The binder, a nanobody, covers a patch of polyhydroxyalkanoic acid synthase from Alphaproteobacteria that consists mostly of β-strands, crowded with acidic and basic side chains and bordered by loops and a helix. The structures and effects described here come from computation, so they are plausible predictions that no measurement has checked.

Target sequence: MAETIKVDIPHKLGRPGARQRIDEGFAKLRQDMLGGMVKFEDTWTGDHLDFRARVMGQTVTGRLDILEEHVHVEVDLPMFLASIAEKLKGRLRKEGQVLLEKK

Starting nanobody: QVQLVESGGGLVQAEGSLRLSCLVSGDFASALNMGWYRQAPGKQREFVARISWDGSTFYADSVRGRFTISKDNSKKTLYLQMGSLQPEDTAVYYCRLIGDGTYWGQGTQVTVSS

Modelled complex:
Amino acid sequence: MAETIKVDIPHKLGRPGARQRIDEGFAKLRQDMLGGMVKFEDTWTGDHLDFRARVMGQTVTGRLDILEEHVHVEVDLPMFLASIAEKLKGRLRKEGQVLLEKK
Amino acid sequence: QVQLVESGGGLVQAEGSLRLSCLVSGDFASALNMGWYRQAPGKQREFVARISWDGSTFYADSVRGRFTISKDNSKKTLYLQMGSLQPEDTAVYYCRLIGDGTYWGQGTQVTVSS
């Protein structure tokens, strides 16, 4: 394991609302990954999510916590992704903001 | 194969303290994340705290400021220092390790009396 990126994403949805948006996002992510080399697994424990994805034959693990006004995300990057960690962190923050914004 | 054994639970008065331990047998060094979870009777299991391989920590809001997670790599042991305990902290506490696989301990009972 080469690096863990960490992102906090503000929201005003309340915990149940944020949970629903995250479930919808992960459902779309699983549906859109048709290439055969990506598989996504997730397990909720209350407002805490543990996830595991296989991307291009590599395993990526992470966790997500829903807080009252933030969602905290951590993703463990394998070595082949470590050099682009800051770009991935920025993209995760941006995509998360879109997912969690009110209409 | 990794096995986790929790200890240190028991009965304590409100405002009291306890320290939970989780001894890891097997591969401790490759652990990416370790944490504590708890389950009160009739409720779903909930996240309490975690410590990552880089030493960073994260706490559930309900315990932030009262509980401290730590580990001792030489003893292959994860700790949860619980302070300012309240009756709502009563639960079975479970240790978890994420490394090559995901592992759970059997749990240790913590009971906080008023």

Numbering runs sequentially along each chain, with no antibody scheme applied. Every edit is in the binder, and each mutant is built from and compared with the incumbent, the best design so far.

R50Y/F58L/I98K comes first. In the binder's CDR2, Arg50 forms salt bridges with target Asp65 and Glu74 and lies against Arg63 despite their shared charge, while Phe58 rests on target Asp65, Leu67 and His72. Ile98 in CDR3 grazes target Asp50. The mutant's predicted grip on the target is far looser than before. No reliable pose emerges, and the loss cannot be assigned to any one edit.

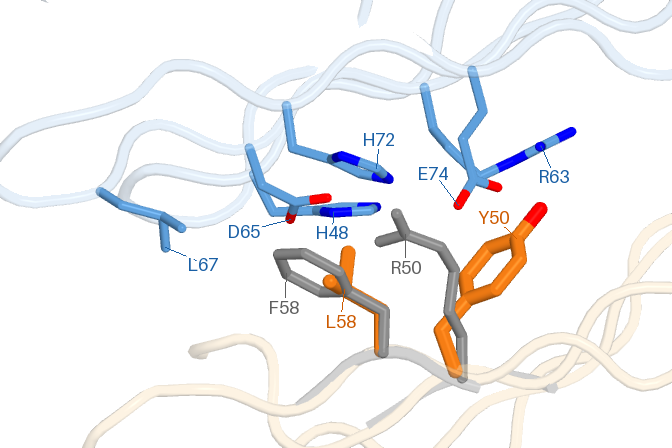
R50Y and F58L overlaid on the incumbent's pose near target Arg63, Asp65, His72 and Glu74, with old side chains gray, new ones orange and target residues blue. Here and below, any dashes link polar atoms that lie close in one sampled model; the text goes by what most predictions agree on, which may be fewer bonds.

F58H changes only the ring that covers target Asp65, Leu67 and His72. Put simply, it is predicted to make the binder stick less tightly. The pose is uncertain, but a smaller, more polar histidine probably covers this patch less well than phenylalanine.

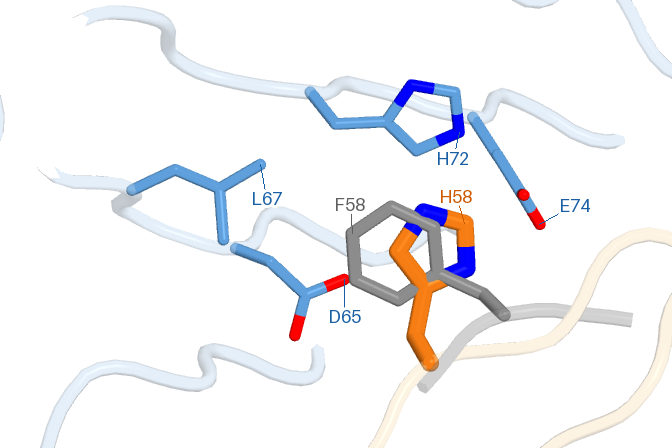
F58H beside target Asp65, Leu67, His72 and Glu74.

W53R/D54Y/S56N rewrites the tip of CDR2. Trp53 lies on target Met1 and hydrogen-bonds to Thr4, while Asp54 and Ser56 hold target Lys6 by a salt bridge and a hydrogen bond. The change seems to hurt predicted binding badly, and the mutant has no dependable placement. Removing an acid and adding a base near Lys6 may both contribute.

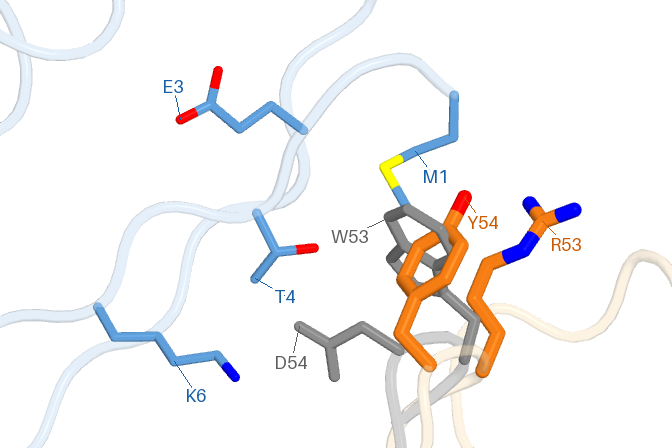
W53R and D54Y overlaid on the incumbent's pose near target Met1, Glu3, Thr4 and Lys6.

S30G/L32D/W53R combines CDR1 edits with one in CDR2. Ser30 has no lasting contact, Leu32 skims target Thr61 and Asp76, and Trp53 meets target Met1 and Thr4. The substitutions reduce predicted affinity. With the pose unresolved, the possible causes include an aspartate too near target Asp76 and the loss of the broad tryptophan ring.

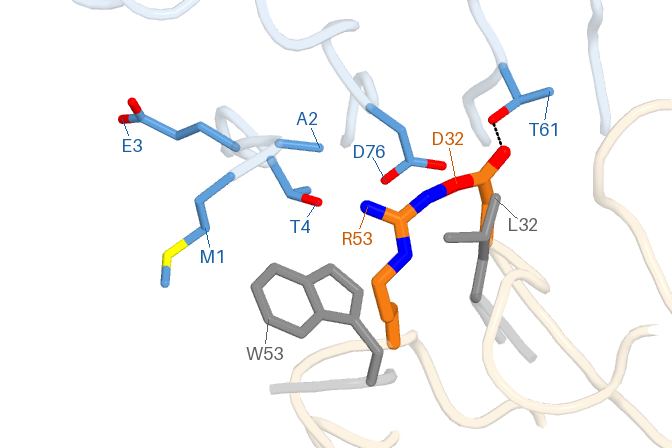
L32D and W53R near target Met1, Thr4, Thr61 and Asp76.

D54L alters just the acid that pairs with target Lys6. Set against the incumbent, this mutant is predicted to be a much weaker binder, with no convincing pose. Leucine is similar in shape to aspartate but cannot compensate a lysine's charge, which suggests that the salt bridge matters.

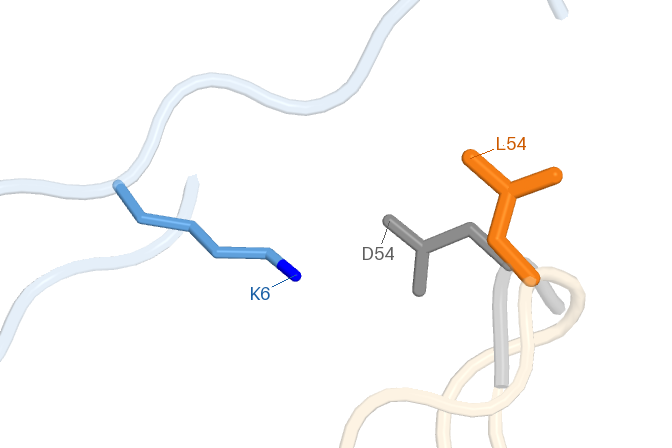
D54L overlaid on the incumbent's pose beside target Lys6.

W53L/S56W/F58L redistributes bulk along CDR2. Trp53 contacts target Met1 and Thr4, Ser56 bonds to target Lys6, and Phe58 covers target Asp65, Leu67 and His72. The computed grip is much looser than before, and no clear placement is found. Shrinking both aromatic residues while swapping a small hydroxyl for a large ring may spoil the loop's fit.

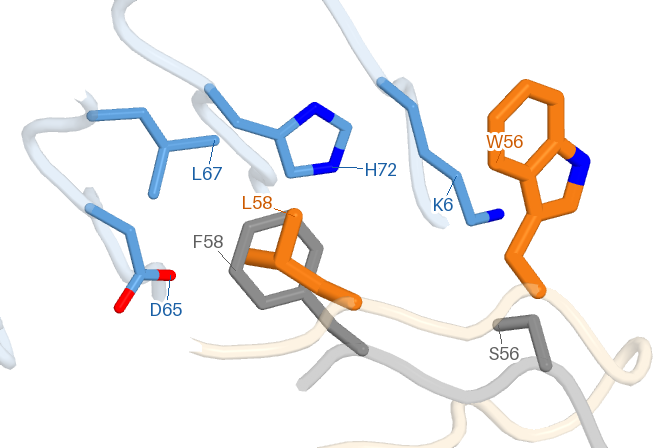
S56W and F58L near target Lys6, Asp65, Leu67 and His72.

R50K keeps the positive charge that faces target Asp65 and Glu74, next to Arg63. In the prediction, it makes the binder stick far less tightly, without a trustworthy pose. Charge alone is evidently insufficient. Lysine lacks arginine's flat guanidinium group, which can stack on another arginine and donate hydrogen bonds in several directions.

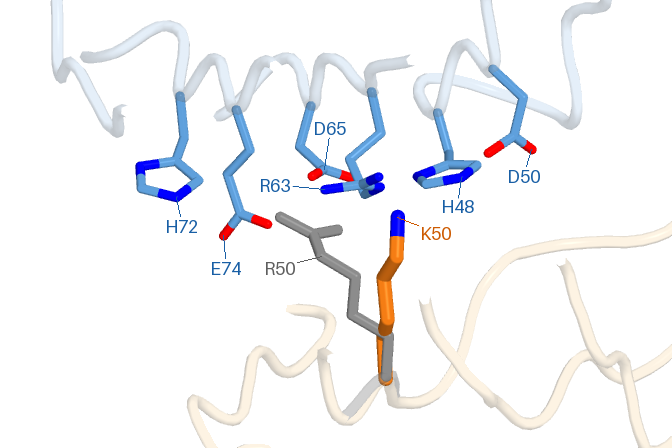
R50K overlaid on the incumbent's pose near target His48, Arg63, Asp65 and Glu74.

R50E/S56Y/I98L edits Arg50, the partner of target Asp65 and Glu74, along with Ser56, bonded to target Lys6, and Ile98, at the fringe of target Asp50. The change seems to do heavy damage to predicted binding. The pose is undetermined. Glutamate could be repelled by the acids that arginine paired with, though the other edits may share the blame.

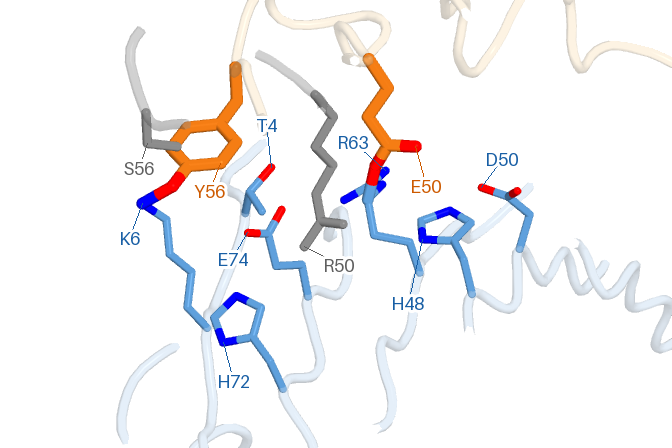
R50E and S56Y near target Lys6, Arg63, His72 and Glu74.

R50I puts a branched hydrocarbon where arginine meets target Arg63, Asp65 and Glu74. The substitution sharply reduces computed affinity and yields no credible pose. Isoleucine is short and cannot hydrogen-bond through its side chain, so it probably leaves these charged groups covered but unpartnered.

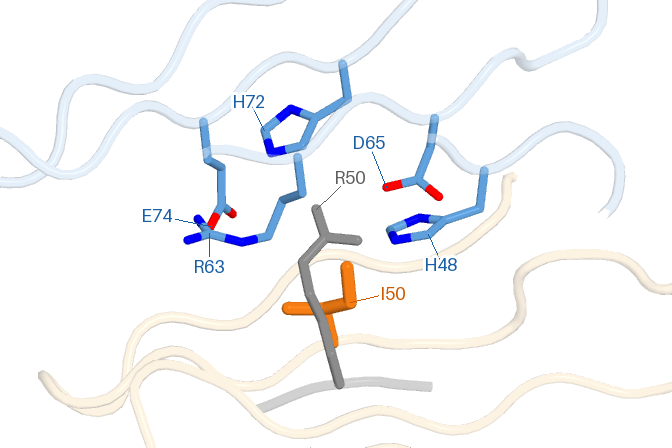
R50I among target His48, Arg63, Asp65 and Glu74.

R50H/S52W/I98S again replaces the arginine bridging target Asp65 and Glu74. It also edits Ser52, which brushes target Arg63 and Glu74, and Ile98, which brushes target Asp50. Against the incumbent, the mutant is expected to be a far weaker binder, and it cannot be placed reliably. Histidine may fall short of the acids, and tryptophan may crowd the neighboring space.

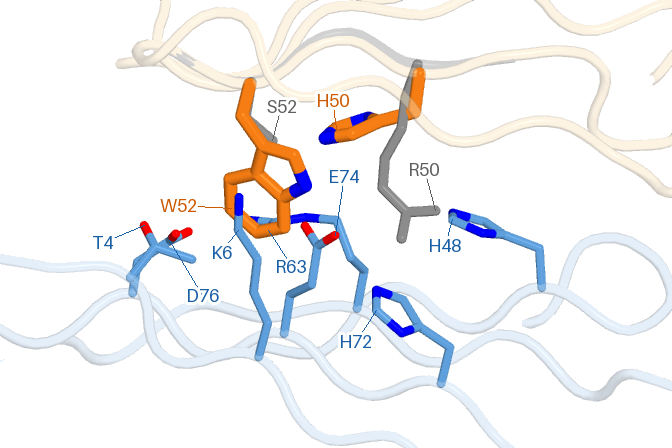
R50H and S52W overlaid on the incumbent's pose near target His48, Arg63, His72 and Glu74.

R96H changes the CDR3 arginine that leans on target Asp50 and forms a salt bridge with it. The predicted grip is looser than before, and the pose is in doubt. Histidine is shorter and mostly uncharged at neutral pH, so it likely cannot sustain that pairing.

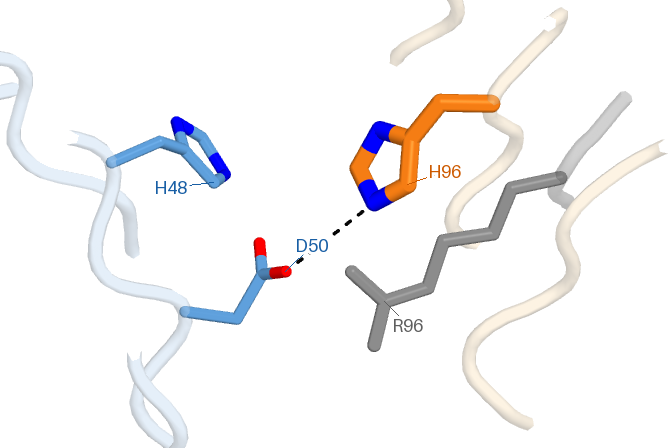
R96H beside target His48 and Asp50.

R50Y now appears alone, replacing the arginine that lies on target Arg63 and pairs with Asp65 and Glu74. Put simply, it is predicted to make the binder stick more tightly, and this mutant becomes the incumbent. Tyr50 packs against target His48, Arg63 and Glu74 and hydrogen-bonds to Glu74, as binder Ser52 now does too. Tyrosine plausibly supplies a flat face and a polar tip, as arginine does, without putting positive charge beside Arg63. The first mutant's loss therefore probably stems from F58L, I98K or the combination.

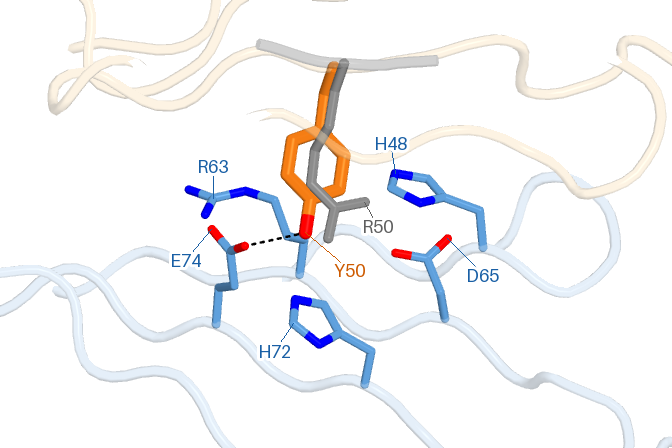
R50Y among target His48, Arg63, Asp65 and Glu74.

Y50L/S52G/F58L edits Tyr50 and Ser52, both hydrogen-bonded to target Glu74, and Phe58, which sits on target Asp65, Leu67 and His72. The change seems to hurt severely in the model. The binder takes a different pose, with Leu58 against target Glu24, Leu50 grazing Asp23 and Glu24, and Gly52 grazing Gln20. Losing the rings and hydroxyls together probably leaves too little to hold the original site.

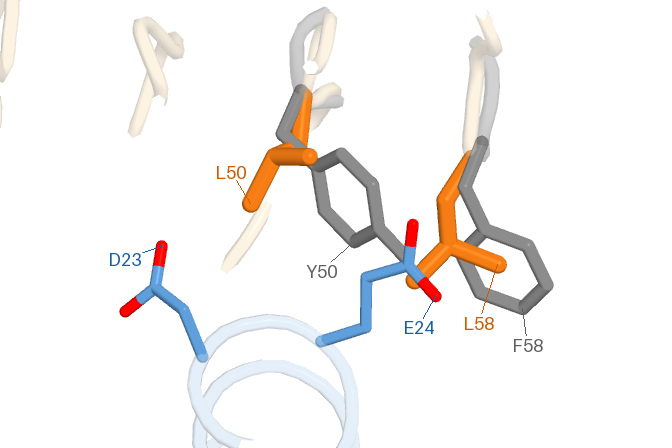
Y50L and F58L near target Asp23 and Glu24, with the earlier binder overlaid on this mutant's pose.

D54E/I98L/D100T lengthens the acid paired with target Lys6 and edits CDR3, where Ile98 lightly touches target Asp50, Arg52 and Thr61, and Asp100 skims target Arg52. The substitutions greatly reduce predicted affinity, leaving no firm pose. Glutamate may fit Lys6 poorly, or removing Asp100 may cost some attraction to Arg52, but the edits are not separated here.

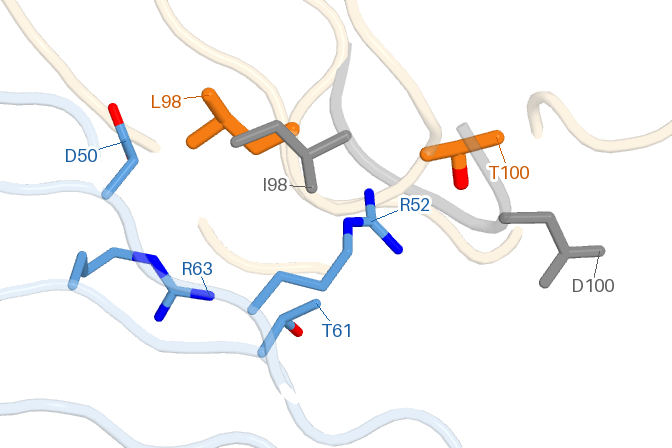
I98L and D100T overlaid on the incumbent's pose near target Asp50, Arg52, Thr61 and Arg63.

L32T/N33V/Y50R changes CDR1, where Leu32 rests on target Thr61 and Asn33 on target Arg63. It also returns arginine to the place where Tyr50 meets target His48, Arg63 and Glu74. Set against the incumbent, this mutant is a stronger predicted binder, and all three edits carry forward.

Thr32 hydrogen-bonds to target Thr61 and packs against Asp76, while Val33 keeps the contact with Arg63. Arg50 regains its salt bridges to target Asp65 and Glu74. Binder Ser52 loses its bond to Glu74, and framework Phe47 gains contact with target Thr45. Since arginine trailed tyrosine with the original CDR1, the gain likely comes from the CDR1 pair, perhaps through threonine's better match to its polar neighbors.

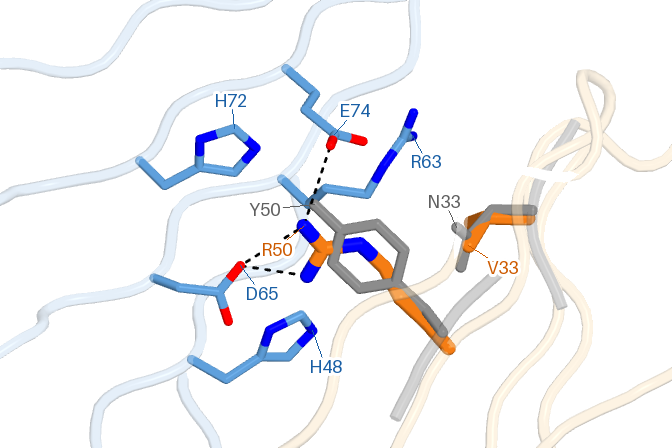
N33V and Y50R near target His48, Arg63, Asp65 and Glu74.

V33A/R50S/F58S shortens Val33, which touches target Arg63; Arg50, which contacts target His48, Arg63, Asp65 and Glu74; and Phe58, which covers target Asp65 and His72. The modelled grip is far looser than before, with no settled pose. Such small side chains probably leave the middle of the interface hollow and its acids unpaired.

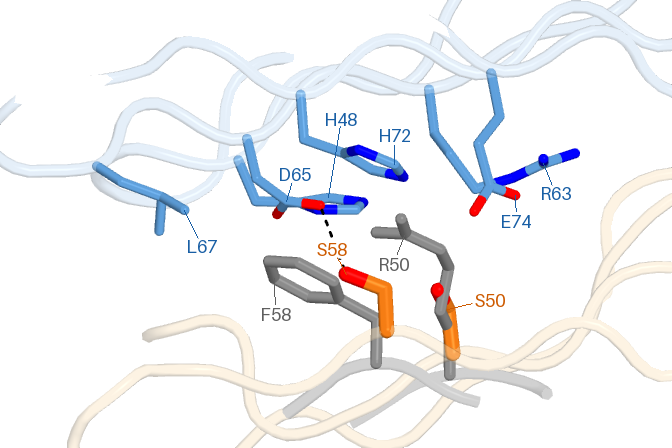
R50S and F58S near target Arg63, Asp65, His72 and Glu74.

S52G/R96K/T102S edits Ser52, now hydrogen-bonded to target Arg63; Arg96, paired with target Asp50; and Thr102, which has no persistent contact. Put simply, the edits are predicted to make the binder stick more tightly, and they are kept. Lys96 preserves the salt bridge, Gly52 makes no steady contact, and Ser102 just reaches target Arg52. Binder Phe47 loses its contact with target Thr45. These contacts do not explain the gain, and no single edit can be credited.

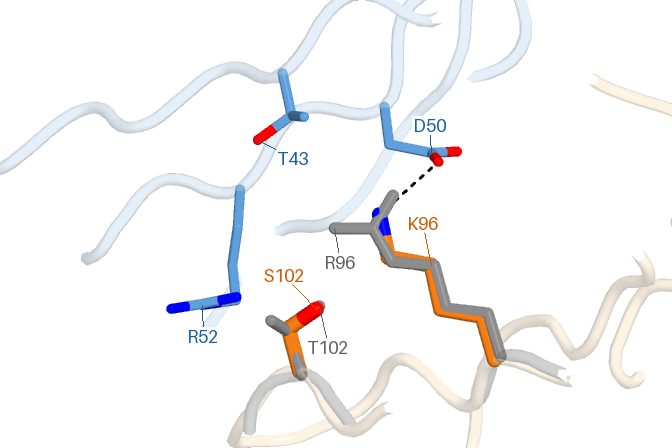
R96K and T102S near target Thr43, Asp50 and Arg52.

This last incumbent is the best design overall. It carries L32T/N33V/S52G/R96K/T102S, has a confidently modelled interface, and is predicted to bind far better than the starting nanobody.

Final sequence: QVQLVESGGGLVQAEGSLRLSCLVSGDFASATVMGWYRQAPGKQREFVARIGWDGSTFYADSVRGRFTISKDNSKKTLYLQMGSLQPEDTAVYYCKLIGDGSYWGQGTQVTVSS

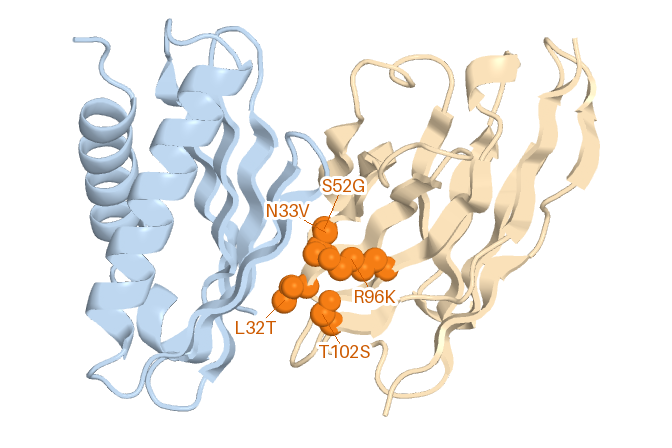
The whole final complex, with the target pale blue, the binder pale orange and side chains that differ from the start as orange spheres.

Against this target, the predictions favor a long, flat side chain with a hydrogen-bonding tip at binder position 50, facing target Arg63 and Glu74. Arginine and tyrosine both serve, whereas lysine and isoleucine do poorly. They also favor Asp54 opposite target Lys6, Phe58 over target Asp65 and His72, and arginine or lysine at position 96 opposite target Asp50. Thr32 and Val33, beside target Thr61 and Arg63, are supported as a pair.

Trp53 on the target's N-terminal residues, Ser56 at target Lys6 and Ile98 on target Asp50 and Thr61 look worth keeping, although none is edited alone. The unedited framework adds Tyr37, Arg45 and Phe47 around target Thr45 and His48, and Asp61 pairs with target Arg15. The predictions argue against aliphatic side chains at binder positions 50 and 54, histidine at 58 or 96, and stripping several aromatic or polar contacts from CDR2 at once.